The target is a putative nickel-responsive regulator.

Target sequence: MRRYTISIEDELGEQFEAWAQRHGYENRSEAIRDLLRDRLGAEQLGDDPQAPCVAATSYVYDHEELDLSRRLIGHQHAHHDLNISTLHVHLDSHLCMEVTVLQGPHRAVLQHARALTAERGVRHGQIHVVPLGSDGAPESPAMPAPRPTRGRRRRHGHHDH

Starting binder: HRRRLRVRDRFRFGGEEEELRFESESDDADELIRQFEEAAEEFLEEVREELRREGVSEEEFERDKEFFRDIAEAEIEIIRDFLERNQ

Predicted complex (target, then binder):
Amino acid sequence: MRRYTISIEDELGEQFEAWAQRHGYENRSEAIRDLLRDRLGAEQLGDDPQAPCVAATSYVYDHEELDLSRRLIGHQHAHHDLNISTLHVHLDSHLCMEVTVLQGPHRAVLQHARALTAERGVRHGQIHVVPLGSDGAPESPAMPAPRPTRGRRRRHGHHDH
Amino acid sequence: HRRRLRVRDRFRFGGEEEELRFESESDDADELIRQFEEAAEEFLEEVREELRREGVSEEEFERDKEFFRDIAEAEIEIIRDFLERNQ
Repeated sequence: MRRYTISIEDELGEQFEAWAQRHGYENRSEAIRDLLRDRLGAEQLGDDPQAPCVAATSYVYDHEELDLSRRLIGHQHAHHDLNISTLHVHLDSHLCMEVTVLQGPHRAVLQHARALTAERGVRHGQIHVVPLGSDGAPESPAMPAPRPTRGRRRRHGHHDH
Repeated sequence: HRRRLRVRDRFRFGGEEEELRFESESDDADELIRQFEEAAEEFLEEVREELRREGVSEEEFERDKEFFRDIAEAEIEIIRDFLERNQ
């Protein structure tokens, strides 16, 4: 295990502590390791935002908090075209874990995975690159790149111009 | 402690989208994993029979099957690691 000593500005330190508390971390080292894994996992997919990827995101939450549950379901429905699997594990009467597997352009996959893990009350959010078998690619994996939302106009479906 | 595993997997086989739905409950994590693996193989056999009736080649099915198994293996590793850490 490597050990690091870092100095952080007071305001940034306060933001980190608030984030860690919001996400239910009990110690700073765990919170920092999860931040590093999330950022470095996303960087392993490369800098091309259109590169195809498959990633799994996992997170823990209290499913009896109905507002949080509804927000998570809303994210899943809004990005249903990226979702190829959702695992749900009941841990006890309150806590559950979900693993959501996403396929699509790297930027779209990353944006959706980060939206899930950024919800208030979500714990232990992680993004994992899914290793594919020999030769890798499925028969027709191509997905259109997501287009940015523009103010008063939305483009429907995928089309090239 | 009792655990519930609930899965929805969507994959293309021969150009058609198929969905595995699985739910089980046990206080033994290894049993949940074994039951999921069994359900996944059963699902694959059902898809093979359907695609065979539609004239889809075994080669097309085998490629999509490998992708499905890679996803399931990743899901299993994540679940097993979490359950071991949160006994």

All structures and binding effects here were predicted by computer, and none was measured.

Following R10->L, I71->Q and I79->Y, the first mutant was predicted to bind far more weakly than the starting design, which remained the template. Binder R10 had paired backbone to backbone with target I84, while binder I71 had rested on target I84 and V101, and binder I79 on target L87 and V89. The mutant had no reliable pose. Polarity or extra bulk on that greasy face may have hurt, but no single edit could be blamed.

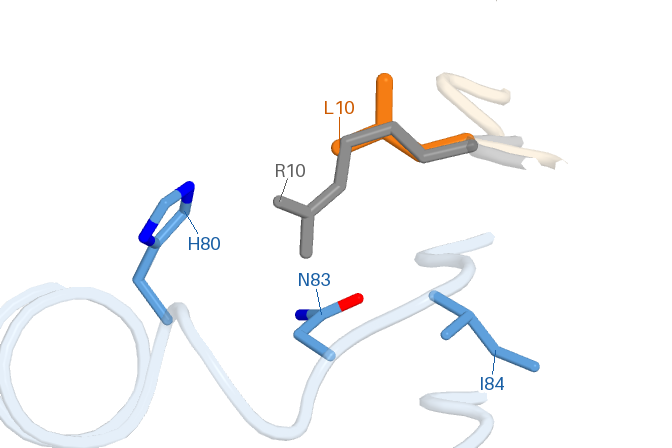
R10->L near target H80, N83 and I84, with the mutant laid onto the earlier pose and the old side chain gray, the new one orange and target residues blue. In every panel, a dashed line is a polar contact in that particular model; some don't hold up in repeat predictions, and the text doesn't count them.

Introducing R8->V gave no real shift in predicted binding, so the template stayed. The backbone hydrogen bond to target T86 gave way to a glancing contact with target T86 and L87. Gains elsewhere, including backbone pairing of binder R21 with target R154, may have compensated.

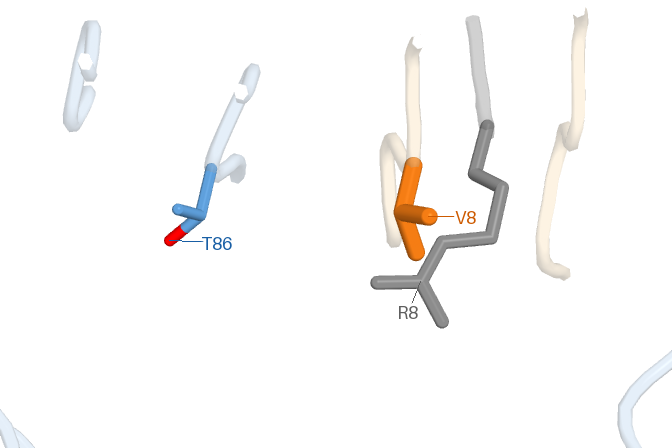
R8->V beside target T86.

In the E77->R mutant, modelled recognition of the target improved, and it became the template. Neither side chain at this second-helix position touched the target steadily. Binder F11 took over from I71 in contacting target I84, but the contacts did not clearly explain the gain.

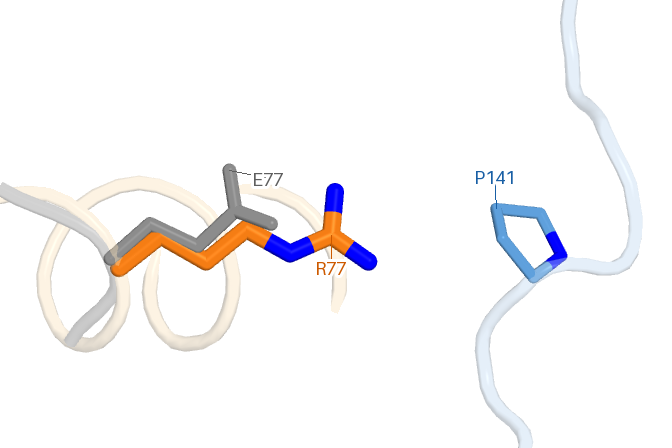
E77->R near target P141.

With F67->M introduced, computed affinity fell sharply, and the edit was dropped. The phenylalanine had lain against target V54, I84, Q103 and L132, whereas methionine kept only Q103. Binder E75 also left target V101, and binder R10 lost its hydrogen bond to the backbone of target H80. Both side chains are hydrophobic, so this patch probably needed the breadth and rigidity of a ring.

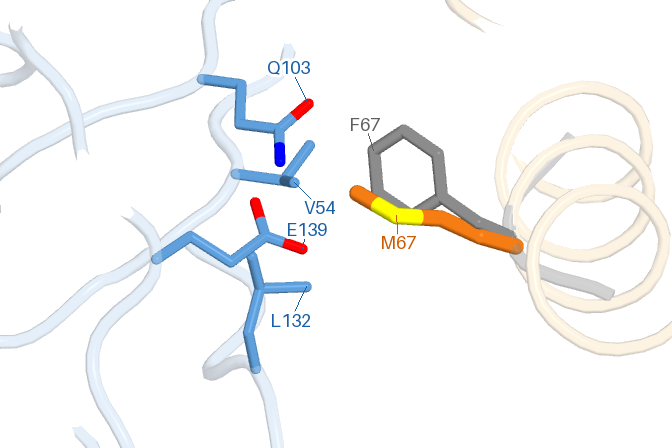
F67->M with target V54, Q103, L132 and E139.

Following E38->R, the target was expected to be bound about as well as by the template, which was retained. This first-helix position had no lasting target contact with either charge, which likely explains the indifference.

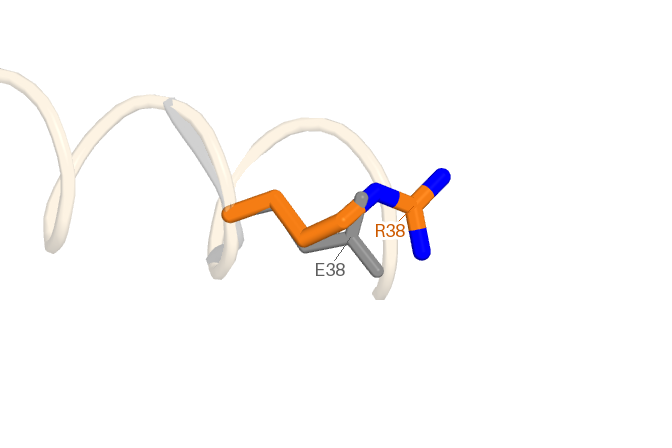
E38->R, with no target residue close enough to draw.

After F67->E and E75->T, the mutant bound far more weakly in the prediction and was discarded. Binder E75 had hydrogen-bonded to target S85 while lying across target L87 and V101. Both edited positions lost steady contact and the pose moved, despite a new salt bridge from binder E50 to target R150. A charge suits the hydrophobic patch at 67 poorly, and threonine was probably too short at 75, though their shares could not be separated.

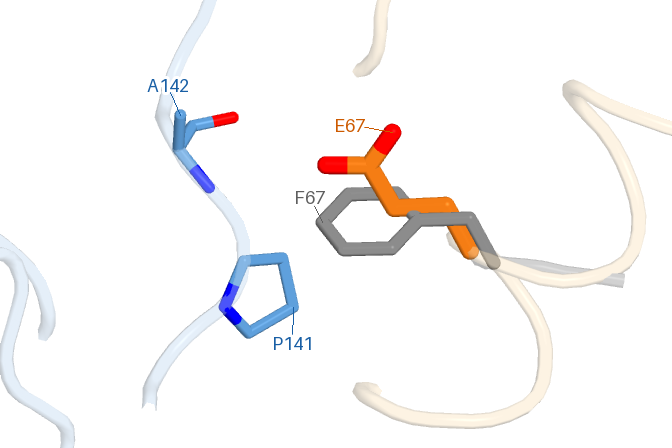
F67->E near target P141 and A142.

Introducing R10->E, E37->A and E75->D brought a steep decline in predicted binding, leaving the template unchanged. No dependable pose emerged. In the template, binder R10 had hydrogen-bonded to the backbones of target H80 and N83, and glutamate cannot replace arginine as a donor. Aspartate may also have been too short to reach target S85. Binder E37 had made no steady contact, so the other edits were likelier causes.

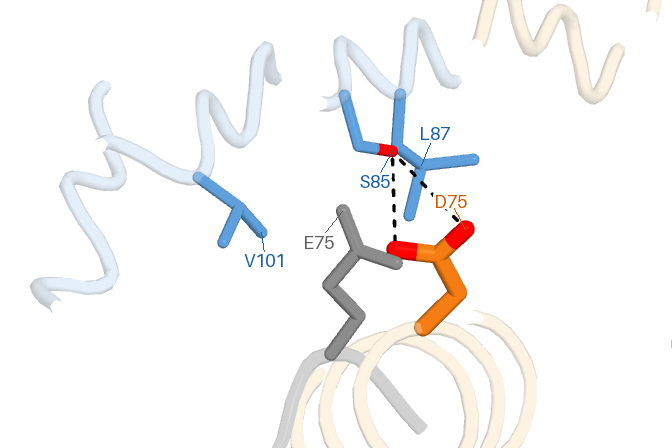
E75->D with target S85, L87 and V101.

In the mutant carrying A39->G and E75->V, modelled recognition was poorer than in the template, and neither edit was kept. Valine touched target L87 and V99 but gave up target V101 and the hydrogen bond to S85. Binder G39 gained a backbone hydrogen bond to target R155, yet glycine tends to destabilize helices, so either edit could have contributed.

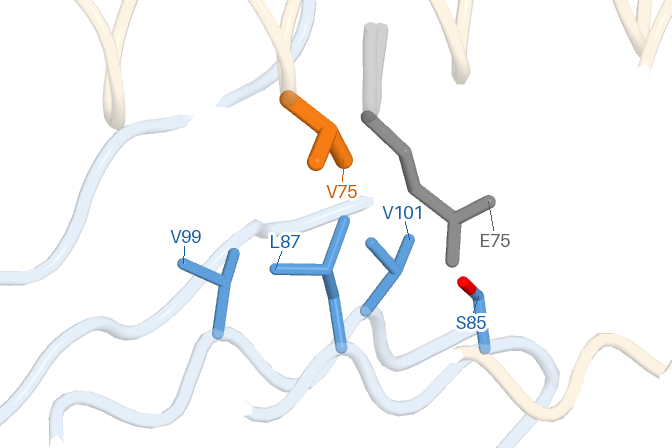
E75->V with target S85, L87, V99 and V101.

With E37->K and E38->Q introduced, computed affinity held roughly steady, and the template stood. Neither position engaged the target before or after, and a new hydrogen bond from binder Q35 to target H158 brought no evident benefit.

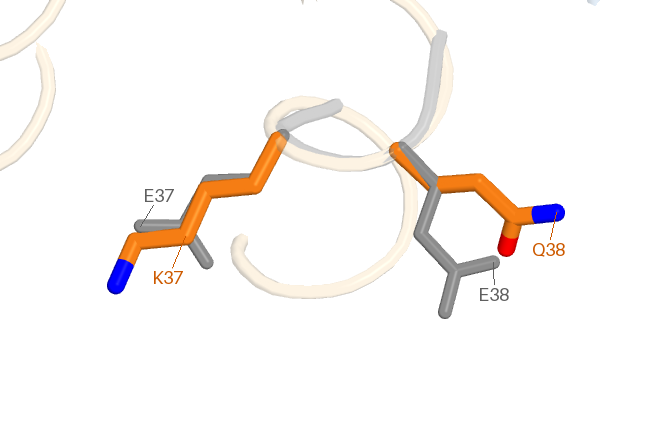
E37->K and E38->Q, with no target residue close enough to draw.

Following D9->P, L20->I and A40->R, the target was predicted to be bound worse than by the template, so these edits were set aside. Binder D9 had hydrogen-bonded to target S85, which proline only grazed, while positions 20 and 40 stayed out of steady contact. The pose shifted, binder R10 lost its bonds to target H80 and N83, and binder I71 replaced F11 on target I84. Proline, with its constrained backbone, may have distorted the pairing strand.

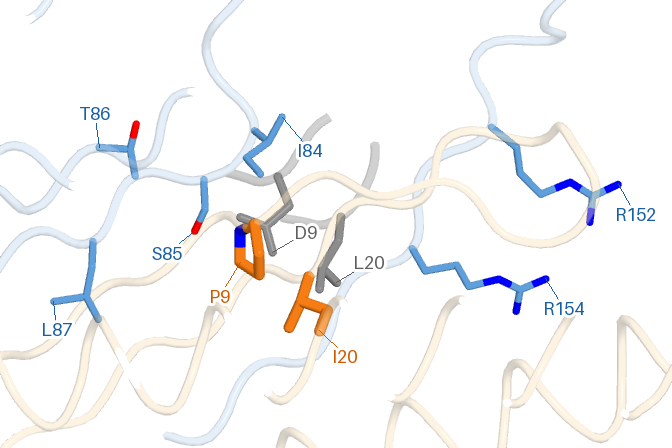
D9->P and L20->I with target I84, S85, T86, L87, R152 and R154.

After D9->R, F11->Q and I79->L, the mutant was modelled as binding more strongly and became the template. In a shifted pose, binder R9 lay against target S85 without aspartate's hydrogen bond, binder Q11 gave up phenylalanine's contact with target I84, and binder position 79 moved from target L87 to V89. Leucine may have fitted that hydrophobic surface better, but no edit was tested alone. The lost contacts were apparently dispensable in this combination.

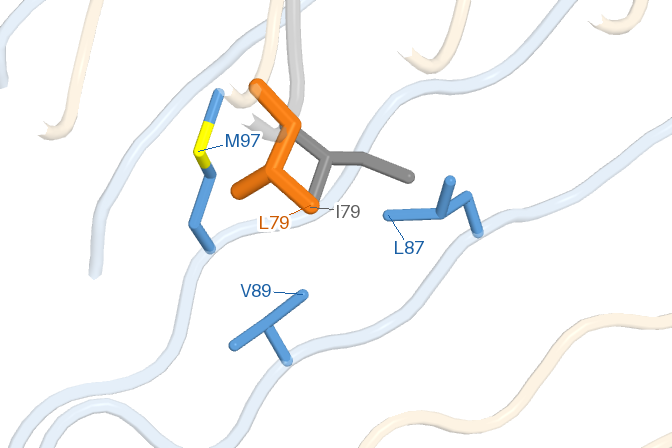
I79->L with target L87, V89 and M97.

Introducing R8->Y, R85->V and N86->S produced a large drop in predicted binding, and the template was kept. The binder's first strand slid by two residues: position 8 paired with target H88 instead of T86, and binder R6 with target H90 instead of H88, displacing binder R4. Tyrosine's packing against target H88 and H90 may have favored this slip. The edits at binder 85 and 86 removed only faint contacts.

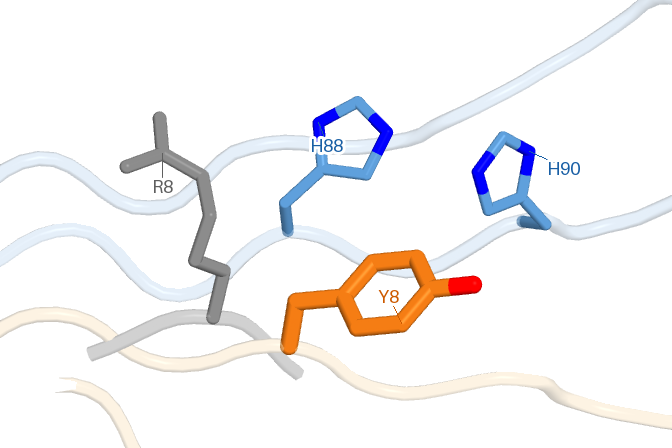
R8->Y with target H88 and H90.

In the mutant with E75->Q and F82->T, computed recognition was much poorer than in the template, and both edits were dropped. The binder adopted a different pose, with its Q75 hydrogen-bonding to target S58 instead of S85 and resting on target M97 and V99. Binder F82 had covered target V60, L91, M97 and H124, but the small threonine reached only L91. Either loss could have unseated the helix.

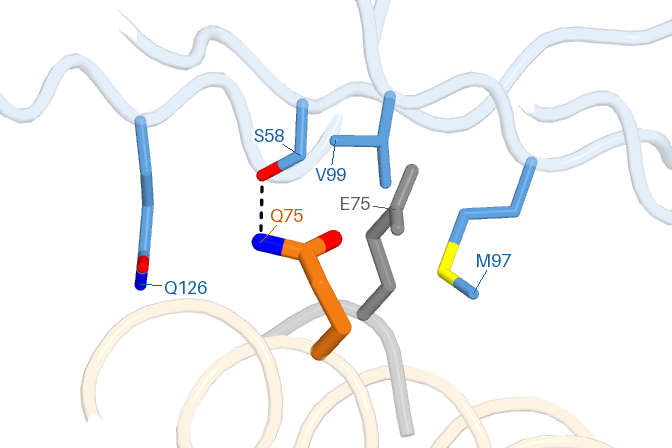
E75->Q with target S58, M97, V99 and Q126.

With I78->K introduced, predicted affinity fell steeply, so the template stayed. Isoleucine had sat against target V99 and H128, while lysine touched target A56 instead. The pose moved and binder F67 lost target V54. A flexible, charged side chain was probably a poor substitute for a compact hydrophobic one here.

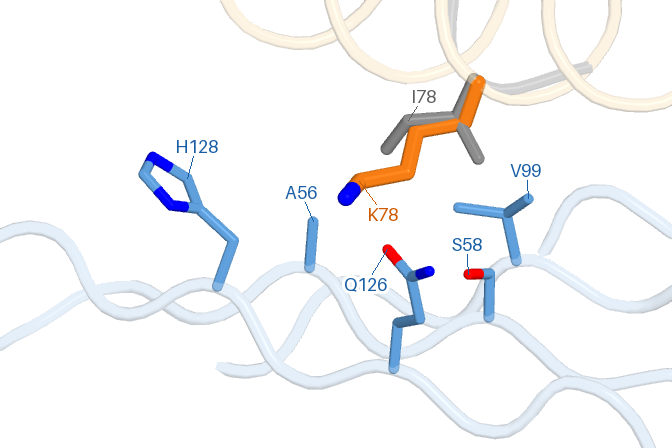
I78->K with target A56, S58, V99, Q126 and H128.

Following R6->E and E84->R, the target was expected to be bound better than by the template, and both edits were carried forward. Binder position 6 kept its backbone pairing with target H88, and binder position 84 still had no steady contact. As the pose shifted, binder F82 lost target H124, but binder Q11 reached target P138, E18 formed a salt bridge with target R152, and E19 paired with that arginine's backbone. The benefit may therefore have been indirect, and could not be assigned to either edit.

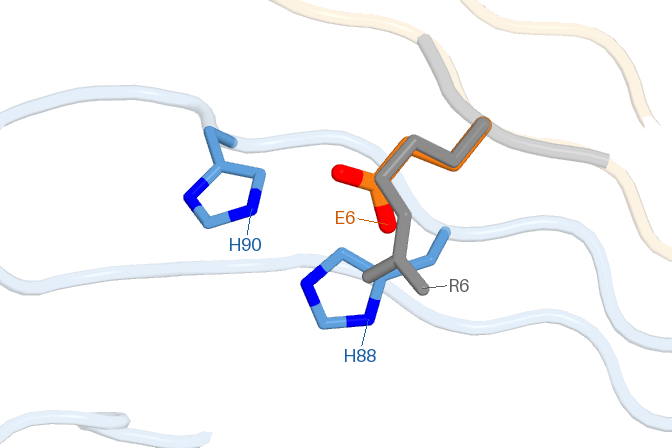
R6->E with target H88 and H90.

That mutant was the best overall, with a confidently modelled interface and far better predicted binding than the start. It carried R6->E, D9->R, F11->Q, E77->R, I79->L and E84->R.

Final binder: HRRRLEVRRRQRFGGEEEELRFESESDDADELIRQFEEAAEEFLEEVREELRREGVSEEEFERDKEFFRDIAEAEIRILRDFLRRNQ

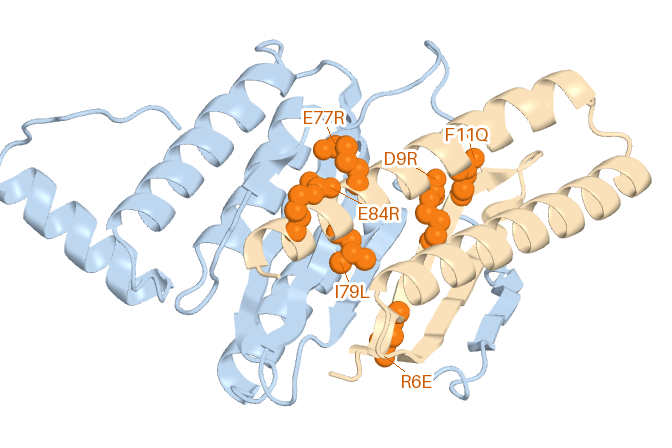
The final complex, with the target pale blue, the binder pale orange and side chains that differ from the start as orange spheres.

The predictions favored a binder strand whose positions 4, 6, 8 and 10 paired with target H90, H88, T86 and I84, with binder R10 also reaching the backbones of target H80 and N83. On the second helix, they favored an aromatic ring at 67 against target V54, I84 and L132, and isoleucine at 78 against target V99 and H128. These had the clearest support from single edits.

The best model also placed hydrophobic binder I71, L79 and F82 on target V101, V89 and the V60/L91/M97 patch, respectively. Binder E75 reached target S85, and every mutant replacing it fared worse, though always alongside other edits. Acidic binder E18, E23, E46 and E50 met the target's arginine-rich tail, while binder 37 and 38 tolerated changes in charge. The predictions argued against charged or smaller residues at the hydrophobic anchors and, less directly, against proline or register-shifting edits in the pairing strand.